# Editing a minibinder against allophycocyanin subunit beta-18

Our target is allophycocyanin subunit beta-18, from Bangiophyceae.

Here is the target sequence: MQLQDSIVNIISTYDNAGKYLDSNAITNIKKYFDTADTRLGIVKIINANSSLIIQQASSQLFERNPELIRPSGNAYTTRRYAACLRDIDYYLRYASYSIVANDTSVLSSRVLAGLKDTYNSLGVPLASIVTLLELLKELIKEKTKNINDAHKYIDEPFLYMMKILCENDV

And here is our starting minibinder: DDYEEFMRNLDRVFDAFMDYVNSLPDDVDASAGLVVSEDDDDQGYFLLLVKDGDEERLVIFWYEDGEVRRVTIPLDDN

Folding the sequences together gives this model.
Amino acid sequence: MQLQDSIVNIISTYDNAGKYLDSNAITNIKKYFDTADTRLGIVKIINANSSLIIQQASSQLFERNPELIRPSGNAYTTRRYAACLRDIDYYLRYASYSIVANDTSVLSSRVLAGLKDTYNSLGVPLASIVTLLELLKELIKEKTKNINDAHKYIDEPFLYMMKILCENDV
Amino acid sequence: DDYEEFMRNLDRVFDAFMDYVNSLPDDVDASAGLVVSEDDDDQGYFLLLVKDGDEERLVIFWYEDGEVRRVTIPLDDN
């Protein structure tokens, strides 16, 4: 029985007035969690520190690339600056989903493709996107330094986002 | 686009899931998962296995009929 079939069975059984649960479905679901506690720890830290991570990453990005906040820069106006901060939050949310699932495929290219099209339309430099994703990755690693083997789970989603967002469409 | 709507709904489920996770006491053990349907029904389930001493429960979050749904299933009856 596949994991998603077990989930559907449990929900359906519970909705039918709290009938006894299928013990096979419960067993299948519990096997899924054998390796999951490190991943939740990372996601809790990302969620708890998201505002600080956004502030630190944007400050470091603009310190390294001050042209972004000068006239003609892609983050110069209040509106463009706010859009940059929202995009950082989106990257953190994508990373969190991938870590919870232990599966980078949940970061579908269709969703990231829309973001990539927006960046191309606005003329956002690809080097700035790569720099920002690297800053976020390193900031998350610093905040999770007390979690054993955390770097593995953090590296994969950011490498995937860099691949998709920086892939040449032309 | 159906996929963009799916992702917006998943974001709403994640927010409720994280609210629940962040409300847990520090001495409670929890393990998380996310399962995304691969068929035409486009569904995402955030899962939490919570162990509080001798008590164990499964919490499932998903999107249904415009709402975030949650079920809590005690597992300690065995």

Every structure and binding outcome we discuss comes from computation, not from experiment.

## M18T + V36M

We begin with M18T + V36M. The binder's Met18, on helix 1, lies against target Val43, Lys44 and Asn47, while its Val36, on strand 1, meets target Val106. The predicted grip loosens sharply, and the binder can no longer be placed reliably. Threonine may be too short and polar here, but either edit could be responsible.

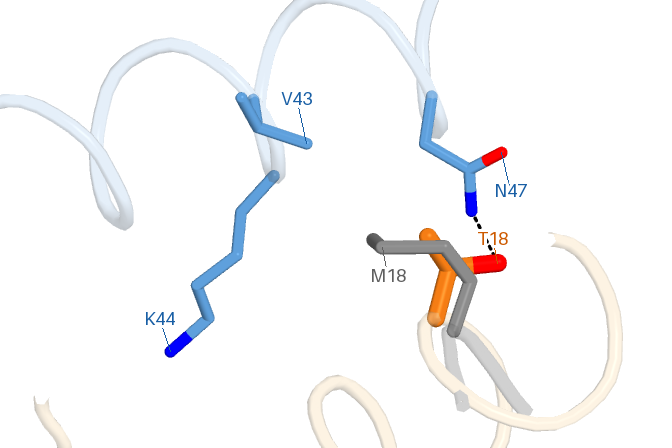
M18T is shown with the old side chain gray, the new one orange, and target Val43, Lys44 and Asn47 blue. Dashes in these pictures mark polar contacts in a single prediction; the text goes by what most predictions agree on, which may be fewer bonds.

## M18F

Now M18F alone replaces that methionine, beside target Val43, Lys44 and Asn47. Predicted binding after this edit is greatly reduced. There is no dependable structure to inspect, but a rigid ring plausibly fits poorly where methionine can bend.

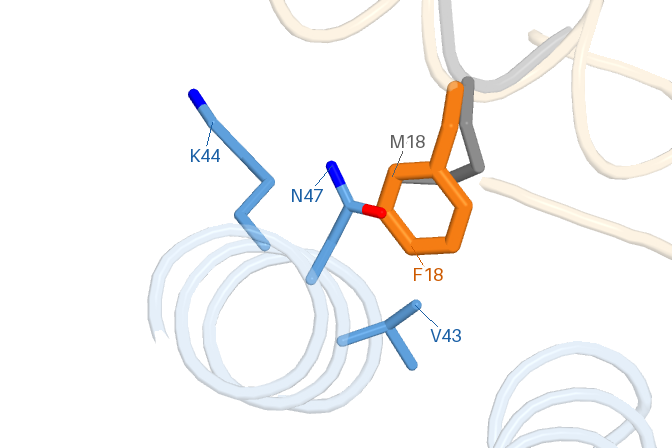
M18F is shown with target Val43, Lys44 and Asn47.

## D15P

D15P replaces the binder's Asp15, which forms a salt bridge from helix 1 to target Arg93. This variant's computed affinity is similar to that of the working design, still our starting sequence, and the edit is not kept. Proline makes no lasting target contact, while binder Asp42 gains a bridge to target Arg110. The original bridge may be dispensable, or its loss offset.

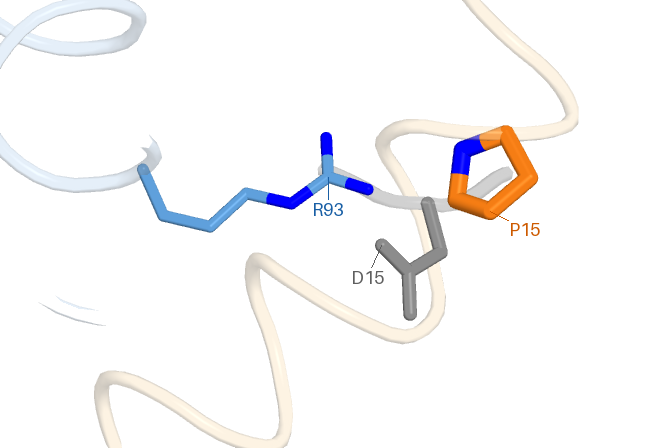
D15P appears beside target Arg93.

## E56R

On strand 3, the binder's Glu56 pairs with target Lys30. Introducing E56R lowers the predicted affinity. Arginine puts a positive charge near that lysine, so an attraction probably becomes a repulsion, and new polar contacts elsewhere do not make up for it.

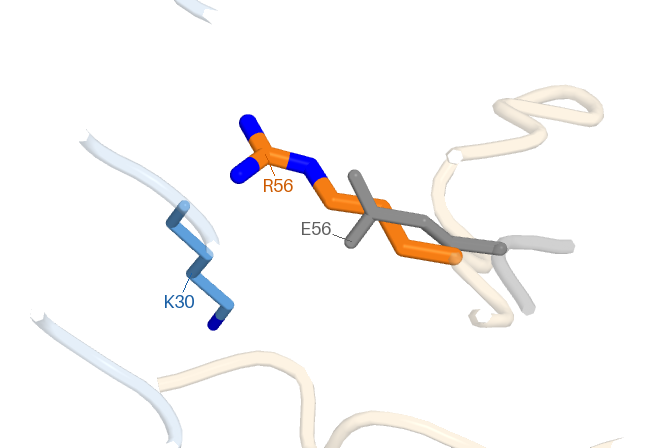
E56R appears beside target Lys30.

## F46T + L58F

Consider F46T + L58F. The binder's Phe46, on strand 2, rests on target Tyr97 and Val100; its Leu58, on strand 3, meets target Ile29 and Phe33. The modelled grip loosens. Phe58 keeps both neighbours and adds target Ile10, Ile26 and Lys30, but Thr46 has no steady partner. Losing the ring at 46 may outweigh those gains, though the edits are not separated.

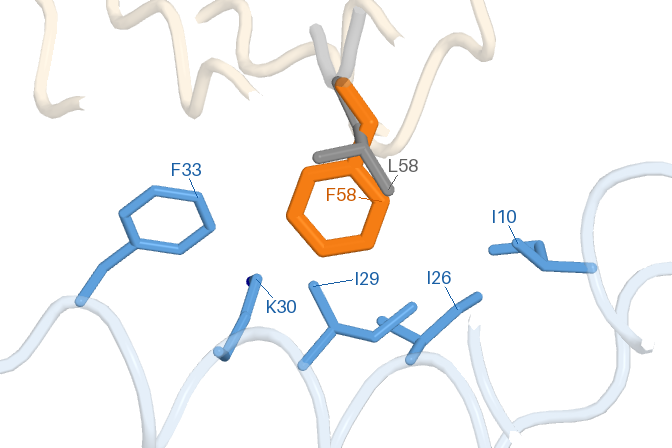
L58F is shown among target Ile10, Ile26, Ile29, Lys30 and Phe33.

## F46V + L58P

F46V + L58P changes the same residues, one facing target Tyr97 and Val100, the other target Ile29 and Phe33. Binding is predicted to fall steeply, and no reliable arrangement emerges. Proline lacks the backbone hydrogen used in strand pairing and may disrupt the sheet; shrinking Phe46 could also contribute.

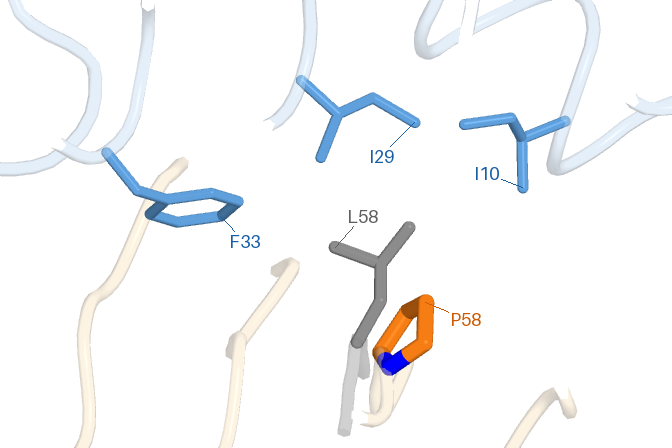
L58P is shown with target Ile10, Ile29 and Phe33.

## F14L + L34I

Next comes F14L + L34I. On helix 1, the binder's Phe14 touches target Val43, Ser96 and Tyr97. On strand 1, its Leu34 contacts target Tyr97, Val100 and Ala101, and hydrogen-bonds through its backbone to target Tyr32. This variant's expected affinity is far below the working design's, with no trustworthy complex. Both edits stay hydrophobic, which suggests that shape matters at one or both positions.

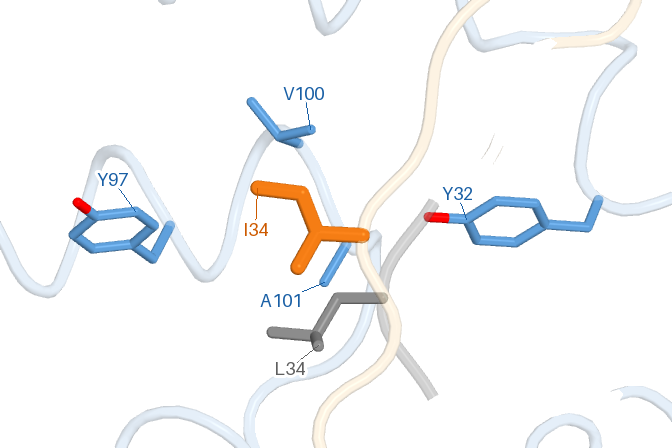
L34I appears with target Tyr32, Tyr97, Val100 and Ala101.

## F14M

Take the binder's Phe14 alone, against target Val43, Ser96 and Tyr97. Introducing F14M lowers the computed affinity. Methionine retains only Tyr97, and the bridge from binder Asp15 to target Arg93 disappears. The broad aromatic ring probably covers this patch better than a slender chain can.

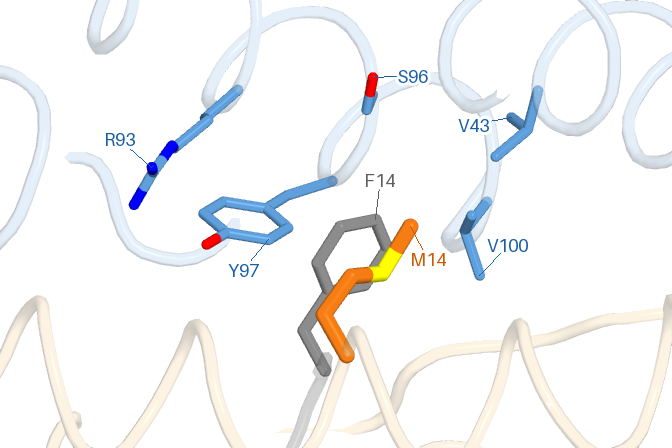
F14M is shown with target Val43, Arg93, Ser96, Tyr97 and Val100.

## S37V + V71L

In S37V + V71L, we change the binder's Ser37, which grazes target Gln4 from strand 1, and its Val71, which meets target Tyr14 from strand 4. The predicted grip tightens, and both edits enter the working design. Leu71 reaches target Ile11 as well as Tyr14, whereas Val37 only brushes target Gln4 and Val8. Leucine's longer reach is a plausible reason, but neither edit is tested alone.

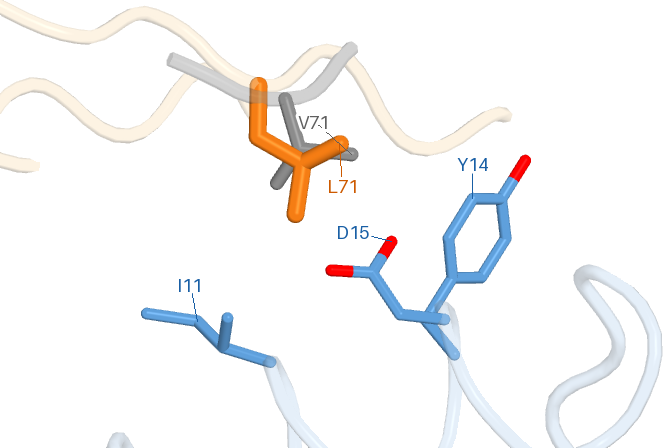
V71L appears with target Ile11, Tyr14 and Asp15.

## D2H

D2H changes the binder's Asp2, at the start of helix 1 and just within reach of target Arg110. Predicted binding is essentially unchanged, so we keep aspartate. Histidine finds no consistent partner, although binder Tyr3 gains a hydrogen bond to the backbone of target Gly114. Position 2 seems peripheral.

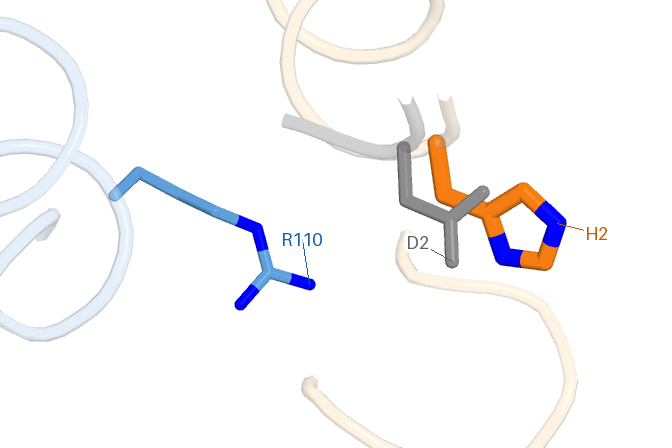
D2H is shown with target Arg110.

## L34W + V36L

L34W + V36L enlarges two residues on strand 1: Leu34, against target Tyr97, Val100 and Ala101, and Val36, against target Val106. This variant's modelled affinity is far lower than the working design's. Trp34 trades target Val100 for Val106 and makes a backbone hydrogen bond to target Tyr32, while Leu36 only skims the surface. Helix 1 contacts also shift, so the combined bulk may disturb how the binder sits.

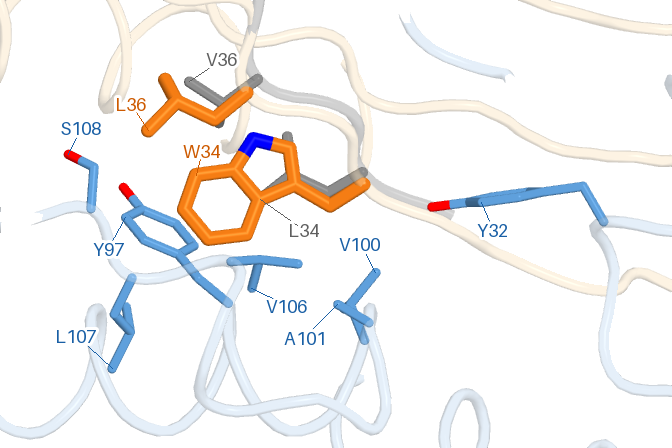
L34W + V36L is shown with target residues including Tyr32, Tyr97, Val100, Ala101 and Val106.

## G33I

The binder's Gly33, also on strand 1, makes only faint contact with target Tyr32, Phe33 and Val100. Introducing G33I raises the predicted affinity, and we carry it forward. Isoleucine settles against both aromatic residues, probably filling space that glycine leaves empty. Farther away, binder Tyr3 gains a hydrogen bond to target Asp117, which may also help.

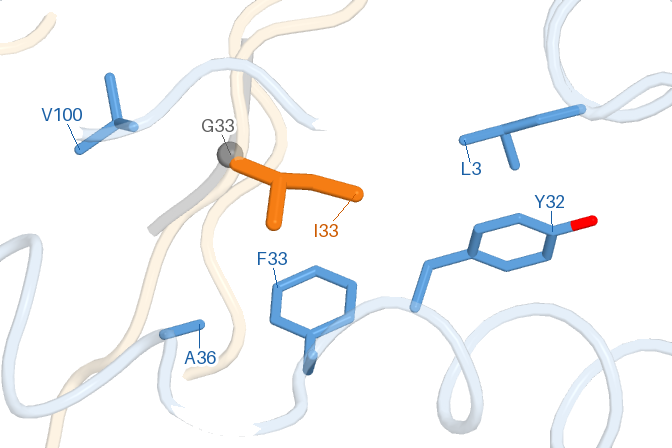
G33I appears among target Leu3, Tyr32, Phe33, Ala36 and Val100.

## L49R

L49R alters strand 2, where the binder's Leu49 leans on target Lys30 and Phe33. The computed grip loosens greatly. Arginine still touches both, but brings its positive charge close to the lysine. Repulsion and the loss of a hydrophobic side chain are both likely costs.

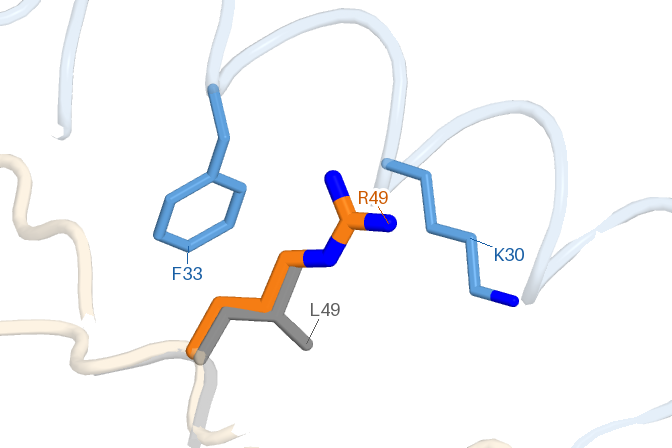
L49R is shown with target Lys30 and Phe33.

## S31A + L49R

S31A + L49R again replaces the leucine beside target Lys30 and Phe33, along with the binder's Ser31, which meets target Ala36 and Asp37 from strand 1. Predicted binding is reduced relative to the working design, though less severely than with L49R alone. Ala31 keeps serine's neighbours, and Arg49 now touches only target Phe33. Avoiding the lysine may soften the penalty, but the contacts do not explain how S31A would bring that about.

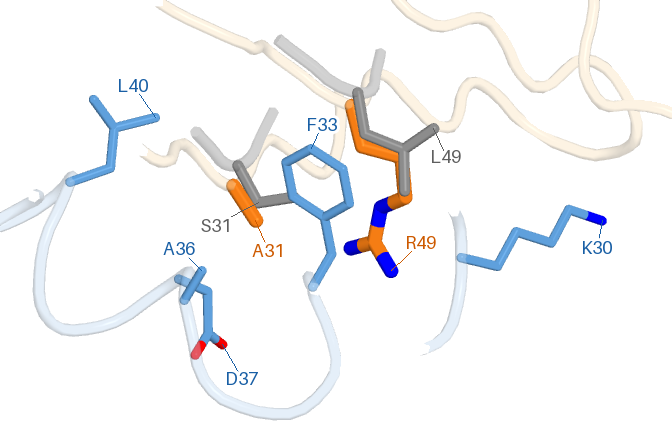
S31A + L49R appears with target Lys30, Phe33, Ala36, Asp37 and Leu40.

## V21Q + A32D

V21Q + A32D changes two binder residues that touch target Leu40. Val21, on helix 1, also meets target Lys44; Ala32, on strand 1, shares a backbone hydrogen bond with target Ala36. This variant's predicted affinity is much lower than the working design's, and its placement is uncertain. Burying polar or charged groups against leucine is probably costly, though we cannot divide the blame.

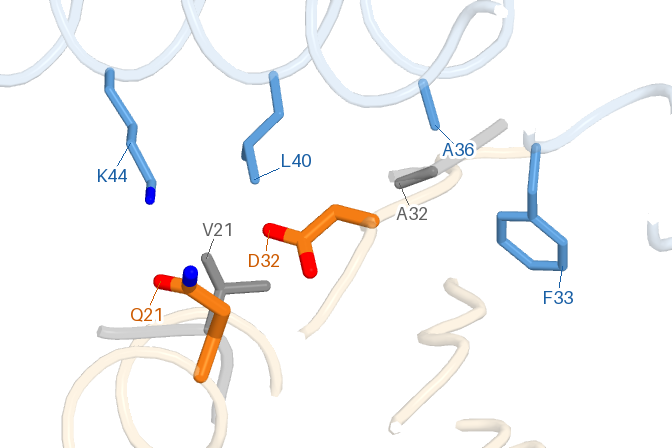
V21Q + A32D is shown with target Phe33, Ala36, Leu40 and Lys44.

## F14I + L47F

The binder's Phe14 covers target Val43, Ser96 and Tyr97, and its Leu47, on strand 2, touches target Ile7. Introducing F14I + L47F sharply lowers the expected affinity, leaving no dependable complex. That fits a preference for the ring at 14, but crowding at 47 is also possible.

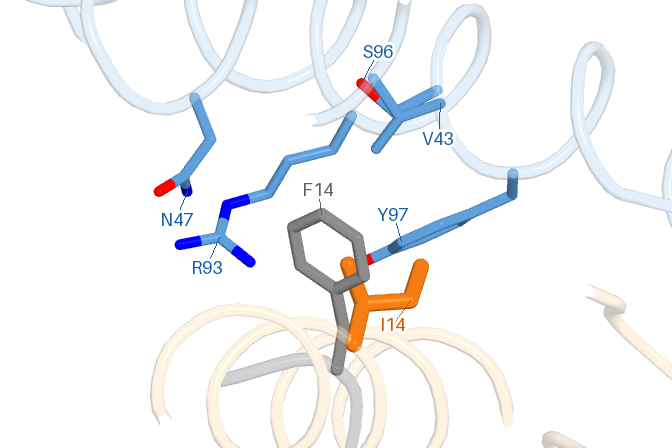
F14I, with the variant laid onto the earlier design's pose, is shown with target Val43, Asn47, Arg93, Ser96 and Tyr97.

## M7V + D42P

M7V + D42P alters the binder's Met7, which contacts target Tyr97 from helix 1, and its Asp42, a loop residue bridging to target Arg110. The predicted grip tightens, and both edits are kept. Val7 lies against target Arg110, while Pro42 has no persistent target contact. Binder Leu10 and Glu38 now engage target Leu107, and binder Phe46 regains target Val100, although binder Tyr3 loses contacts. A smaller side chain, a stiffer loop, or both may let the binder settle better.

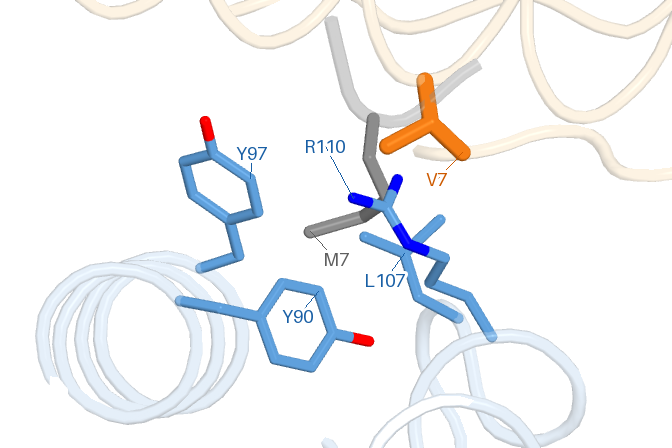
M7V appears with target Tyr90, Tyr97, Leu107 and Arg110.

## M7V + G33I + S37V + D42P + V71L

These edits together give our best design, predicted to bind far better than the start, with a confidently modelled interface.

Here is its sequence: DDYEEFVRNLDRVFDAFMDYVNSLPDDVDASAILVVVEDDDPQGYFLLLVKDGDEERLVIFWYEDGEVRRLTIPLDDN

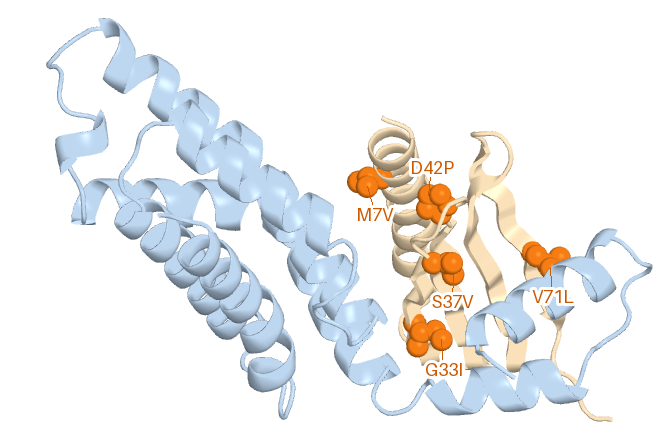
The whole final complex shows the target in pale blue, the binder in pale orange, and side chains that differ from the start as orange spheres.

So what does this target want? The predictions favor a broad, closely fitted hydrophobic face. Around target Val43, Tyr97 and Val100, that means an aromatic ring at binder position 14 and, on evidence from paired edits, Leu34 and Phe46, with a compact Val36 nearby. Toward target Leu40 and Lys44, they favor the binder's flexible Met18 and probably its small, nonpolar Val21 and Ala32.

Around target Phe33, they favor hydrophobic Ile33 and Leu49 on the binder, with acidic Glu56 to meet target Lys30. Binder Leu71, against target Ile11 and Tyr14, is favored together with Val37, as is Val7 together with Pro42. Binder positions 2 and 15 tolerate the edits tried.

The predictions argue against positive charge near target Lys30, removing the ring at binder position 14, or adding one at 18. Less certainly, they also discourage polar groups against target Leu40, extra bulk at binder positions 34 and 36, and proline within strand 3.